The starting design is an antibody Fv that sits against a DUF2158 domain-containing protein from Bradyrhizobium, using two heavy-chain loops and two light-chain loops. All structures and outcomes here are computed predictions, untested at the bench.

Target: MELKAGDIVMLKSGGQPLTVADVKGDDVTCLWMGAEGDLFRETLPLAVLERLEEVDEDEDEDDDDEE

Starting design: VH: EVQLVESGGGLVQPGGSLRLSCAASGFTFSDFSMNWVRQAPGKGLEWVGEIIVFKKYRTTHYAESVKGRFTISRDDSKNSLYLQMNSLKTEDTAVYYCARDGRNWGATLSEADQEDPWGQGTTVTVSS VL: DIVMTQTPLSLSVTPGQPASISCKSSQSVVDLLGYTYLNWVLQKPGQSPQRLIYEVSNRLSGVPDRFSGSGSGTDFTLKISRVEAEDVGVYYCMQDLKYQTFGQGTKLEIK

In silico complex, binder last:
Amino acid sequence: MELKAGDIVMLKSGGQPLTVADVKGDDVTCLWMGAEGDLFRETLPLAVLERLEEVDEDEDEDDDDEE
Amino acid sequence: EVQLVESGGGLVQPGGSLRLSCAASGFTFSDFSMNWVRQAPGKGLEWVGEIIVFKKYRTTHYAESVKGRFTISRDDSKNSLYLQMNSLKTEDTAVYYCARDGRNWGATLSEADQEDPWGQGTTVTVSS
Amino acid sequence: DIVMTQTPLSLSVTPGQPASISCKSSQSVVDLLGYTYLNWVLQKPGQSPQRLIYEVSNRLSGVPDRFSGSGSGTDFTLKISRVEAEDVGVYYCMQDLKYQTFGQGTKLEIK
């Protein structure tokens, strides 16, 4: 799994989605917002993260597999 | 009024397939994660799977008992959630509920405090 | 998997008396921010489930204040200060830190 800044990840242990700010080897710096709008920052190991996949909103429903 | 309505249940033989639908109304569907939860006759609640929503990102997770056989999808333009069930087993016999995820990480806080809706359920019977 | 264990599995309560349900998780349900992903869900006879409480102690809109949740770490409790006839049903604790896991359910009846 390759990560870059701007990617959205989740801890494999659960909890809210995080934004990747920086990647240095296996050290991934993540950002998230607290309930009161505070910005939090933590560096996490790559191995404990799962990347969320971006959905392209412009590509659905144009295929010829319609019934 | 916040509402979820399931459809698509029915009687099917083992090894068959069904596609369940869940129609949402009364809230900004595209901002919310969603779950499928089932209940076998006379039994408790069992989570089936989720589709997590965060901004434009989506991810799905499944209970081990259904992984590889069930697929969750959504169509935000139709306010609809789907559960494709393949290779059905008698153990899959249950009422299937769709439910809005209470961990609303992508919606406004004003919607997060509303009633967390569950649909009325749709019954799937898998029998040989 | 995070396993949720409820006790008791069945309760029979005189109207107006308190009720208490215990829920224990096999591991912590707390995230990095300190939020505890513990919920209580009620299924009344013949009805769909409904969430009563999220994040241990927060009641959803419309839930009477006779329902209260408490606990921390892995040990949680739902209390009903004065049980009414409309409170009958099956109560589940549920964690949603990682996926969802329900307890076995506690059936509440009026005697």

Binder residues carry H: or L: for the heavy or light chain, target residues have no prefix, and numbering is sequential along each chain.

In CDR-H2, H:F54 and H:Y57 share I8, while H:K56 forms a salt bridge with E54. H:W105 of CDR-H3 covers M10 and the loop from G15 to P17. CDR-L3 meets the same loop from K12 to G15, and CDR-L1 rests two leucines on a hydrophobic patch around L11 and W32.

Step 1 pairs H:F54W with L:L97S. The phenylalanine lies against I8 and P17, and the leucine touches G14 and shares a backbone hydrogen bond with G15. Predicted affinity falls. No reliable pose emerges, so crowding by the larger ring and loss of leucine packing are only guesses.

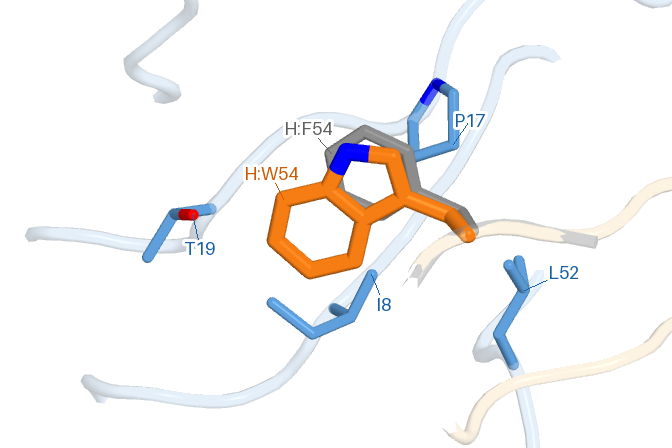
H:F54W near I8, P17, T19 and L52, with the old side chain gray, the new one orange and target residues blue. Throughout, dashed lines are the polar contacts of just the one model drawn; the discussion ignores those that don't recur across predictions.

Step 2 makes H:G102L, at a position without lasting contact, and H:W105F, at the ring covering M10 and G15 to P17. The variant scores level with the start. Phenylalanine keeps the loop contacts but loses M10, and a new hydrogen bond from H:T59 to E50 may compensate.

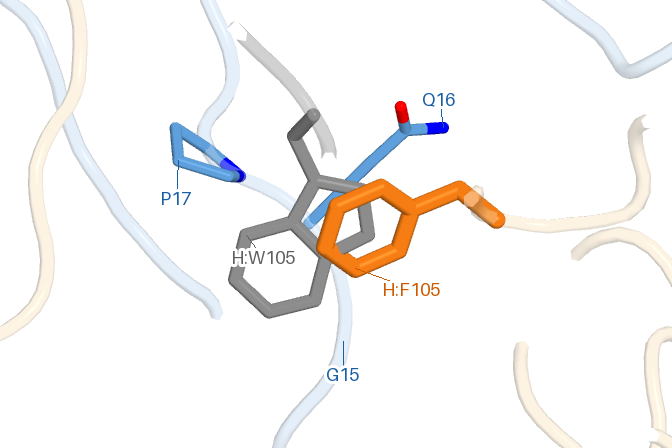
H:W105F beside G15, Q16 and P17, with the old binder laid onto the new pose.

Step 3 combines H:Y57W and L:Y37T. The first tyrosine contacts I8 and L52 to E54; the second grazes G15 and Q16. Predicted affinity hardly moves. In a shifted pose, tryptophan keeps I8, L52 and E54, and threonine has no stable partner. Gains at E50 and G34 may offset contacts that CDR-L3 loses with K12 and G14.

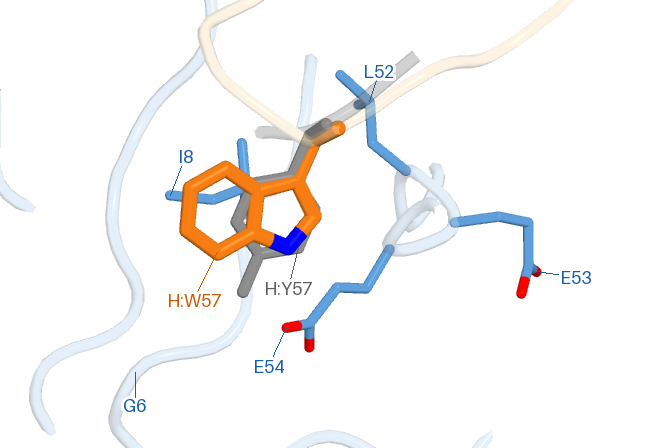
H:Y57W among I8, L52, E53 and E54.

In step 4, H:T59Q replaces a threonine with no persistent contact, and L:K98S a lysine that touches S13 and hydrogen-bonds to the K12 backbone. The result is about even. Glutamine bonds to E50 and the R51 backbone while serine only skims the loop, which suggests a trade between the chains.

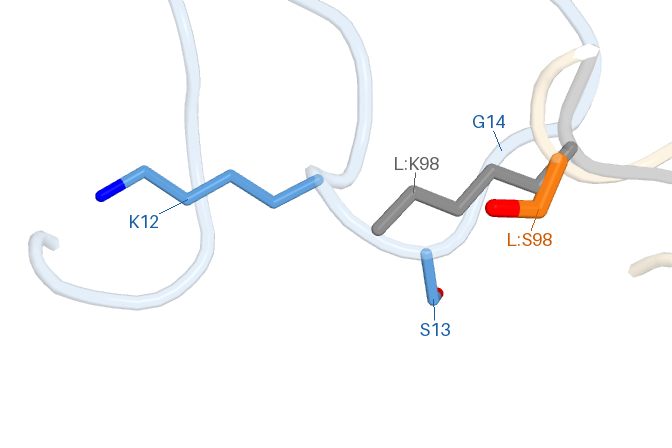
L:K98S beside K12, S13 and G14.

Step 5 brings H:T59D at the same threonine and H:W105R at the ring over M10 and the loop. Predicted affinity holds steady. Aspartate just reaches L52, and arginine brushes G34 and A35. The pose shifts, and new contacts with M10, G15 and L11 from other binder residues may make up for the ring.

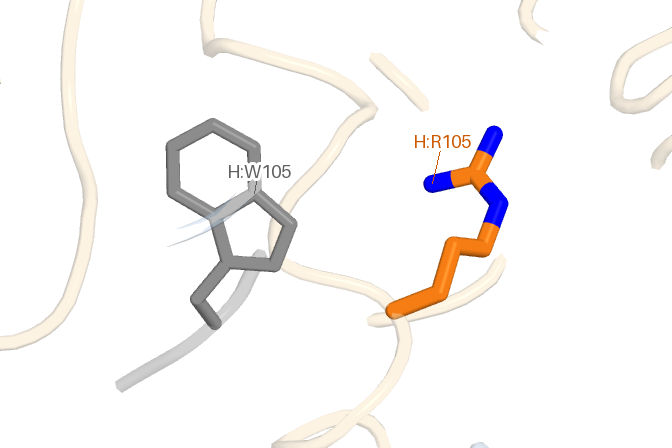
H:W105R, with the old binder laid onto the new pose.

Step 6 joins H:W105F, again over M10 and the loop, to L:L33V, whose leucine rests on W32 and F40. It scores about the same as the start. Phenylalanine holds only Q16 and P17, and valine keeps both aromatic partners. Added contacts with E50 and A35 plausibly balance the smaller ring.

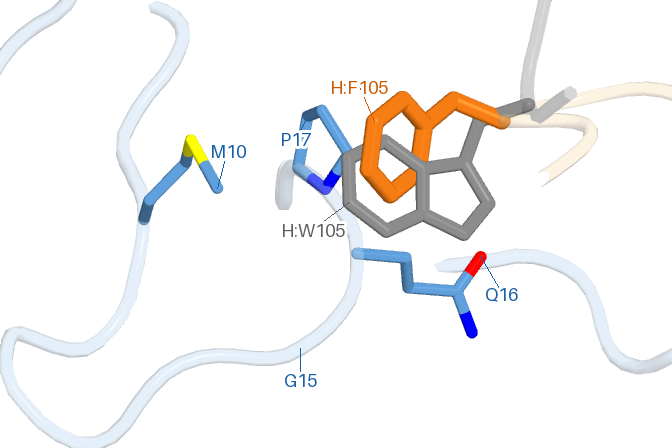
H:W105F with M10, G15, Q16 and P17.

Step 7 makes H:Y57W, against I8 and L52 to E54, and L:L32V, where leucine touches L11 and L44. Predicted affinity rises, and this variant becomes the current lead. Tryptophan keeps all the tyrosine's partners, valine grazes W32, and H:T59 bonds to E50. The broader ring may cover I8 and L52 better, but neither edit is isolated, and the same tryptophan brought no net gain in step 3.

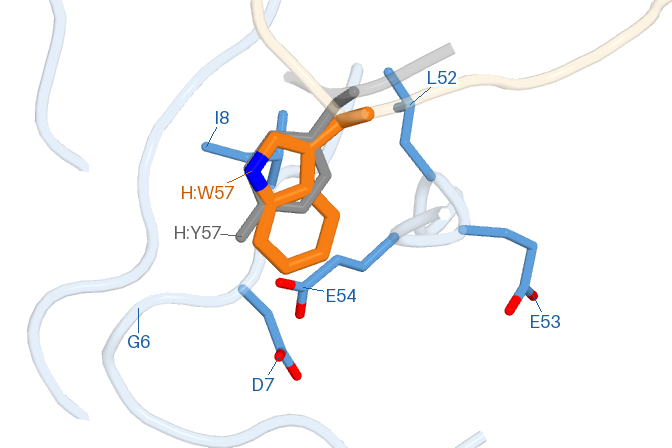
H:Y57W with D7, I8, L52, E53 and E54.

Step 8 applies H:W57Y at that same patch, plus H:T108D at a position with no regular target contact. The pair scores below the current lead. Tyrosine touches the same residues and aspartate finds no partner, so the contacts leave the drop unexplained. A smaller ring or extra negative charge facing an acidic target could contribute.

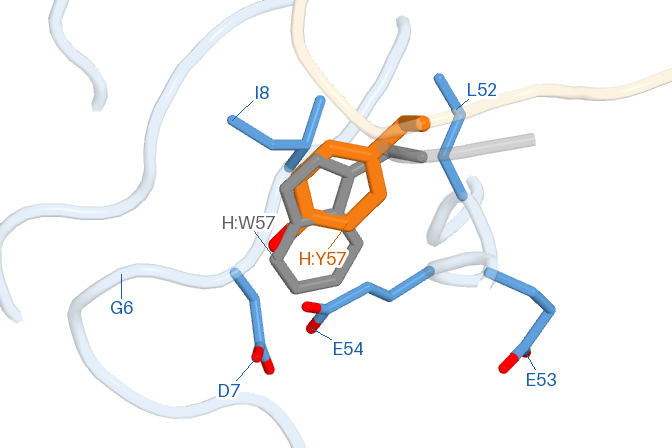
H:W57Y among I8, L52, E53 and E54.

Step 9 couples H:W57Y, over I8 and L52, with L:Y37L, whose tyrosine lightly meets G15 and Q16. Predicted affinity falls sharply, and no dependable pose results. Since the drop exceeds that of step 8, L:Y37 may matter more than its light contact implies, although threonine was tolerated there alongside H:W57.

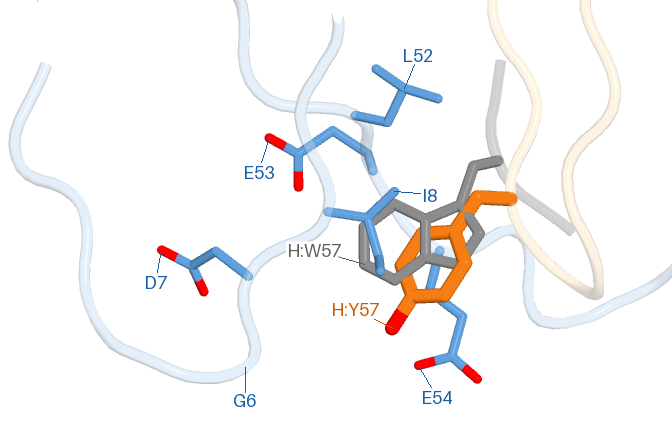
H:W57Y near G6, I8, L52 and E54.

Step 10 makes L:Y35V and L:Y99G. L:Y35 lies against A35 and hydrogen-bonds to its backbone, whereas L:Y99 has no consistent contact. This scores above the current lead, and both edits carry forward. Neither new residue engages the target, but H:T59 now packs against E50 and L:V32 against W32. Removing bulk may let these neighbours settle closer.

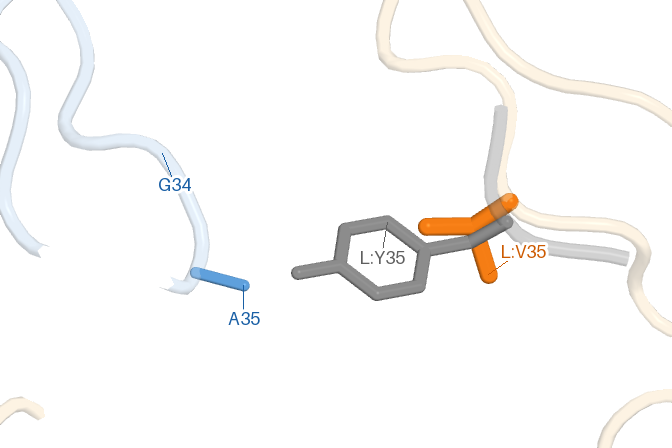
L:Y35V beside G34 and A35.

Step 11 is the single edit L:L33A, at the leucine resting on W32 and F40. Predicted affinity rises steeply, giving a new current lead. Alanine nestles against Q16 and G34 and forms a backbone hydrogen bond with A35. Nearby, L:D31 gains G15 and a bond to the Q16 backbone, and L:V32 reaches L11. The leucine probably held CDR-L1 away from the surface, and a methyl group lets the main chains meet.

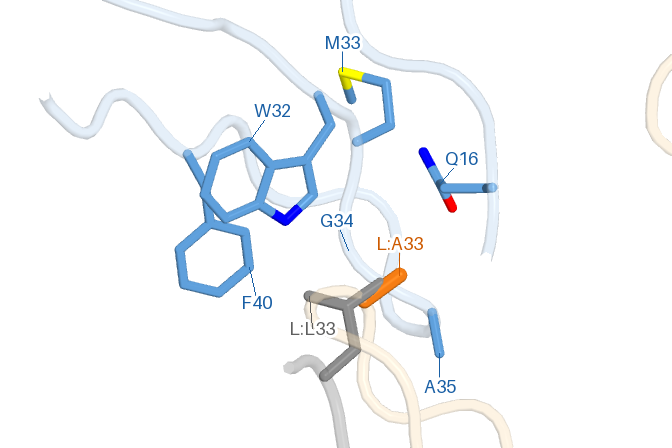
L:L33A among Q16, W32, G34, A35 and F40.

Step 12 introduces H:R58I and L:D31Y. The arginine touches V55 and pairs its backbone with E53, and the aspartate holds G15 and the Q16 backbone. The variant scores far below the current lead. Isoleucine preserves the arginine's contacts. Tyrosine lies on L11, G15 and Q16 without the hydrogen bond, and L:V32 loses L11 and its backbone bond to W32, making a crowded CDR-L1 the likelier cause.

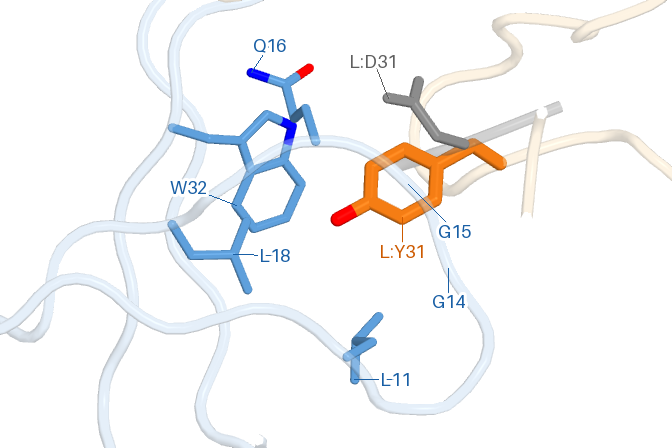
L:D31Y near L11, G15, Q16 and W32.

Step 13 makes H:W57V, at the ring on I8, L52 and E54, and H:W105I, at the ring on M10 and G15 to P17. There is a large fall in predicted affinity. The pose is too uncertain to read, but short branched side chains presumably cannot cover both surfaces.

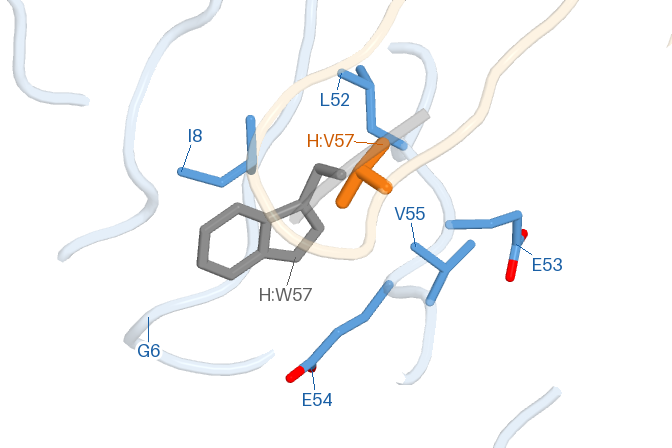
H:W57V near I8, L52 and E54, with the variant laid onto the earlier design's pose.

In step 14, H:W105D replaces the ring over M10 and the loop, and L:K98N the lysine touching S13. This lands far below the current lead. Asparagine contacts S13 and G14, but aspartate makes no lasting contact. Because arginine was tolerated in step 5, on an earlier design, the cost may come from negative charge as well as lost packing.

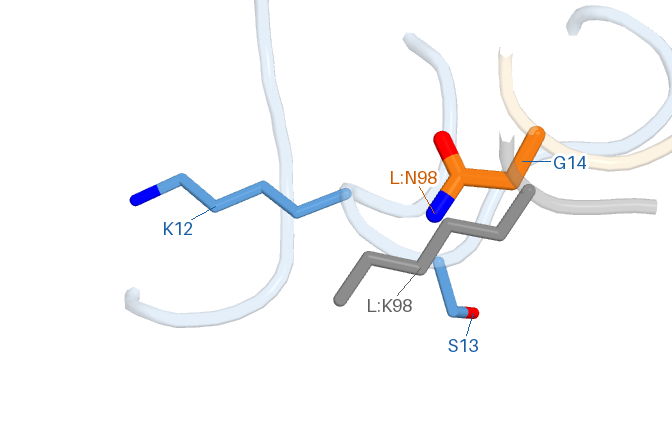
L:K98N beside K12, S13 and G14.

Step 15 pairs L:A33T with L:L97H. The alanine meets Q16, G34 and the A35 backbone, and the leucine meets G14 and the G15 backbone. Predicted affinity falls. Histidine retains the leucine's contacts and adds a bond to the S13 backbone. Threonine bonds to Q16 and touches W32, but the A35 bond disappears and L:V32 loses W32, again suggesting that the close fit needs a very small residue.

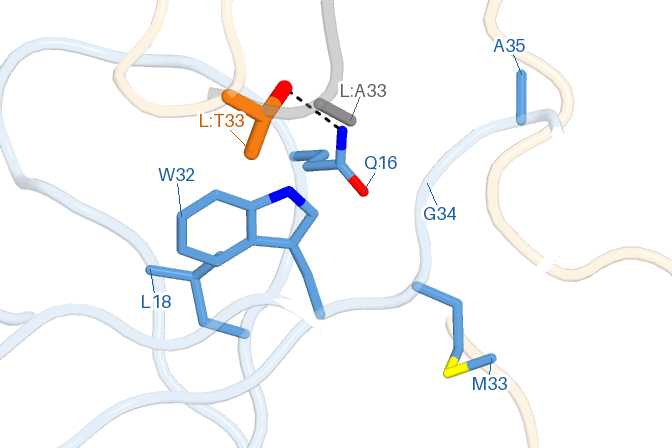
L:A33T among Q16, W32, G34 and A35.

Step 16 combines H:W57E, on I8, L52 and E54, with H:W105F, on M10 and the loop. It scores far below the current lead. Glutamate still touches I8 and L52 but puts its charge near E54, while phenylalanine keeps Q16 and P17. As phenylalanine was tolerated earlier, repulsion and the lost ring at H:57 are the likelier explanation.

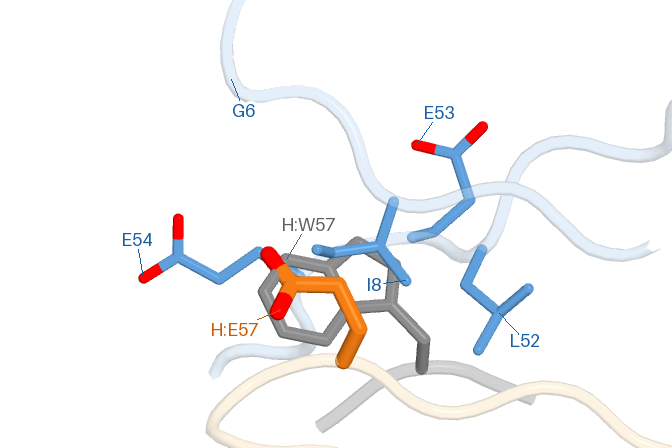
H:W57E among I8, L52, E53 and E54.

The best design overall comes from step 11 and scores far above the start, with a confidently predicted interface. It carries H:Y57W, L:L32V, L:L33A, L:Y35V and L:Y99G.

Final design: VH: EVQLVESGGGLVQPGGSLRLSCAASGFTFSDFSMNWVRQAPGKGLEWVGEIIVFKKWRTTHYAESVKGRFTISRDDSKNSLYLQMNSLKTEDTAVYYCARDGRNWGATLSEADQEDPWGQGTTVTVSS VL: DIVMTQTPLSLSVTPGQPASISCKSSQSVVDVAGVTYLNWVLQKPGQSPQRLIYEVSNRLSGVPDRFSGSGSGTDFTLKISRVEAEDVGVYYCMQDLKGQTFGQGTKLEIK

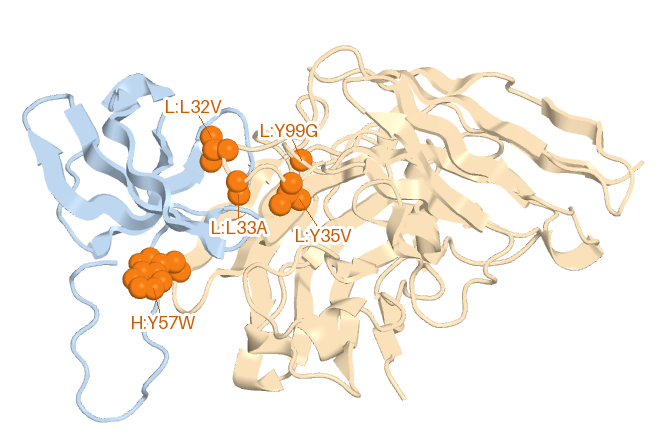
The whole final complex, with the target pale blue, the binder pale orange and side chains that differ from the start as orange spheres.

Against this target, the predictions favor a compact CDR-L1 that can reach the target's backbone. The clearest evidence is for alanine at L:33, accompanied by L:D31 bonding to Q16 and L:V32 against L11 and W32. On the heavy chain they favor broad aromatic side chains: H:W57 over I8 and L52, H:F54 against I8 and P17, and the more tolerant H:W105 over M10 and the adjoining loop. Polar contacts from H:K56, H:R58, H:T59 and H:H61 line the stretch from E50 to V55, while L:L97 holds G14 and G15.

The things to avoid are inferred mostly from paired edits: bulk at L:31 or L:33, loss of both heavy-chain interface tryptophans together, and acidic side chains at H:57 or H:105 facing an already acidic target.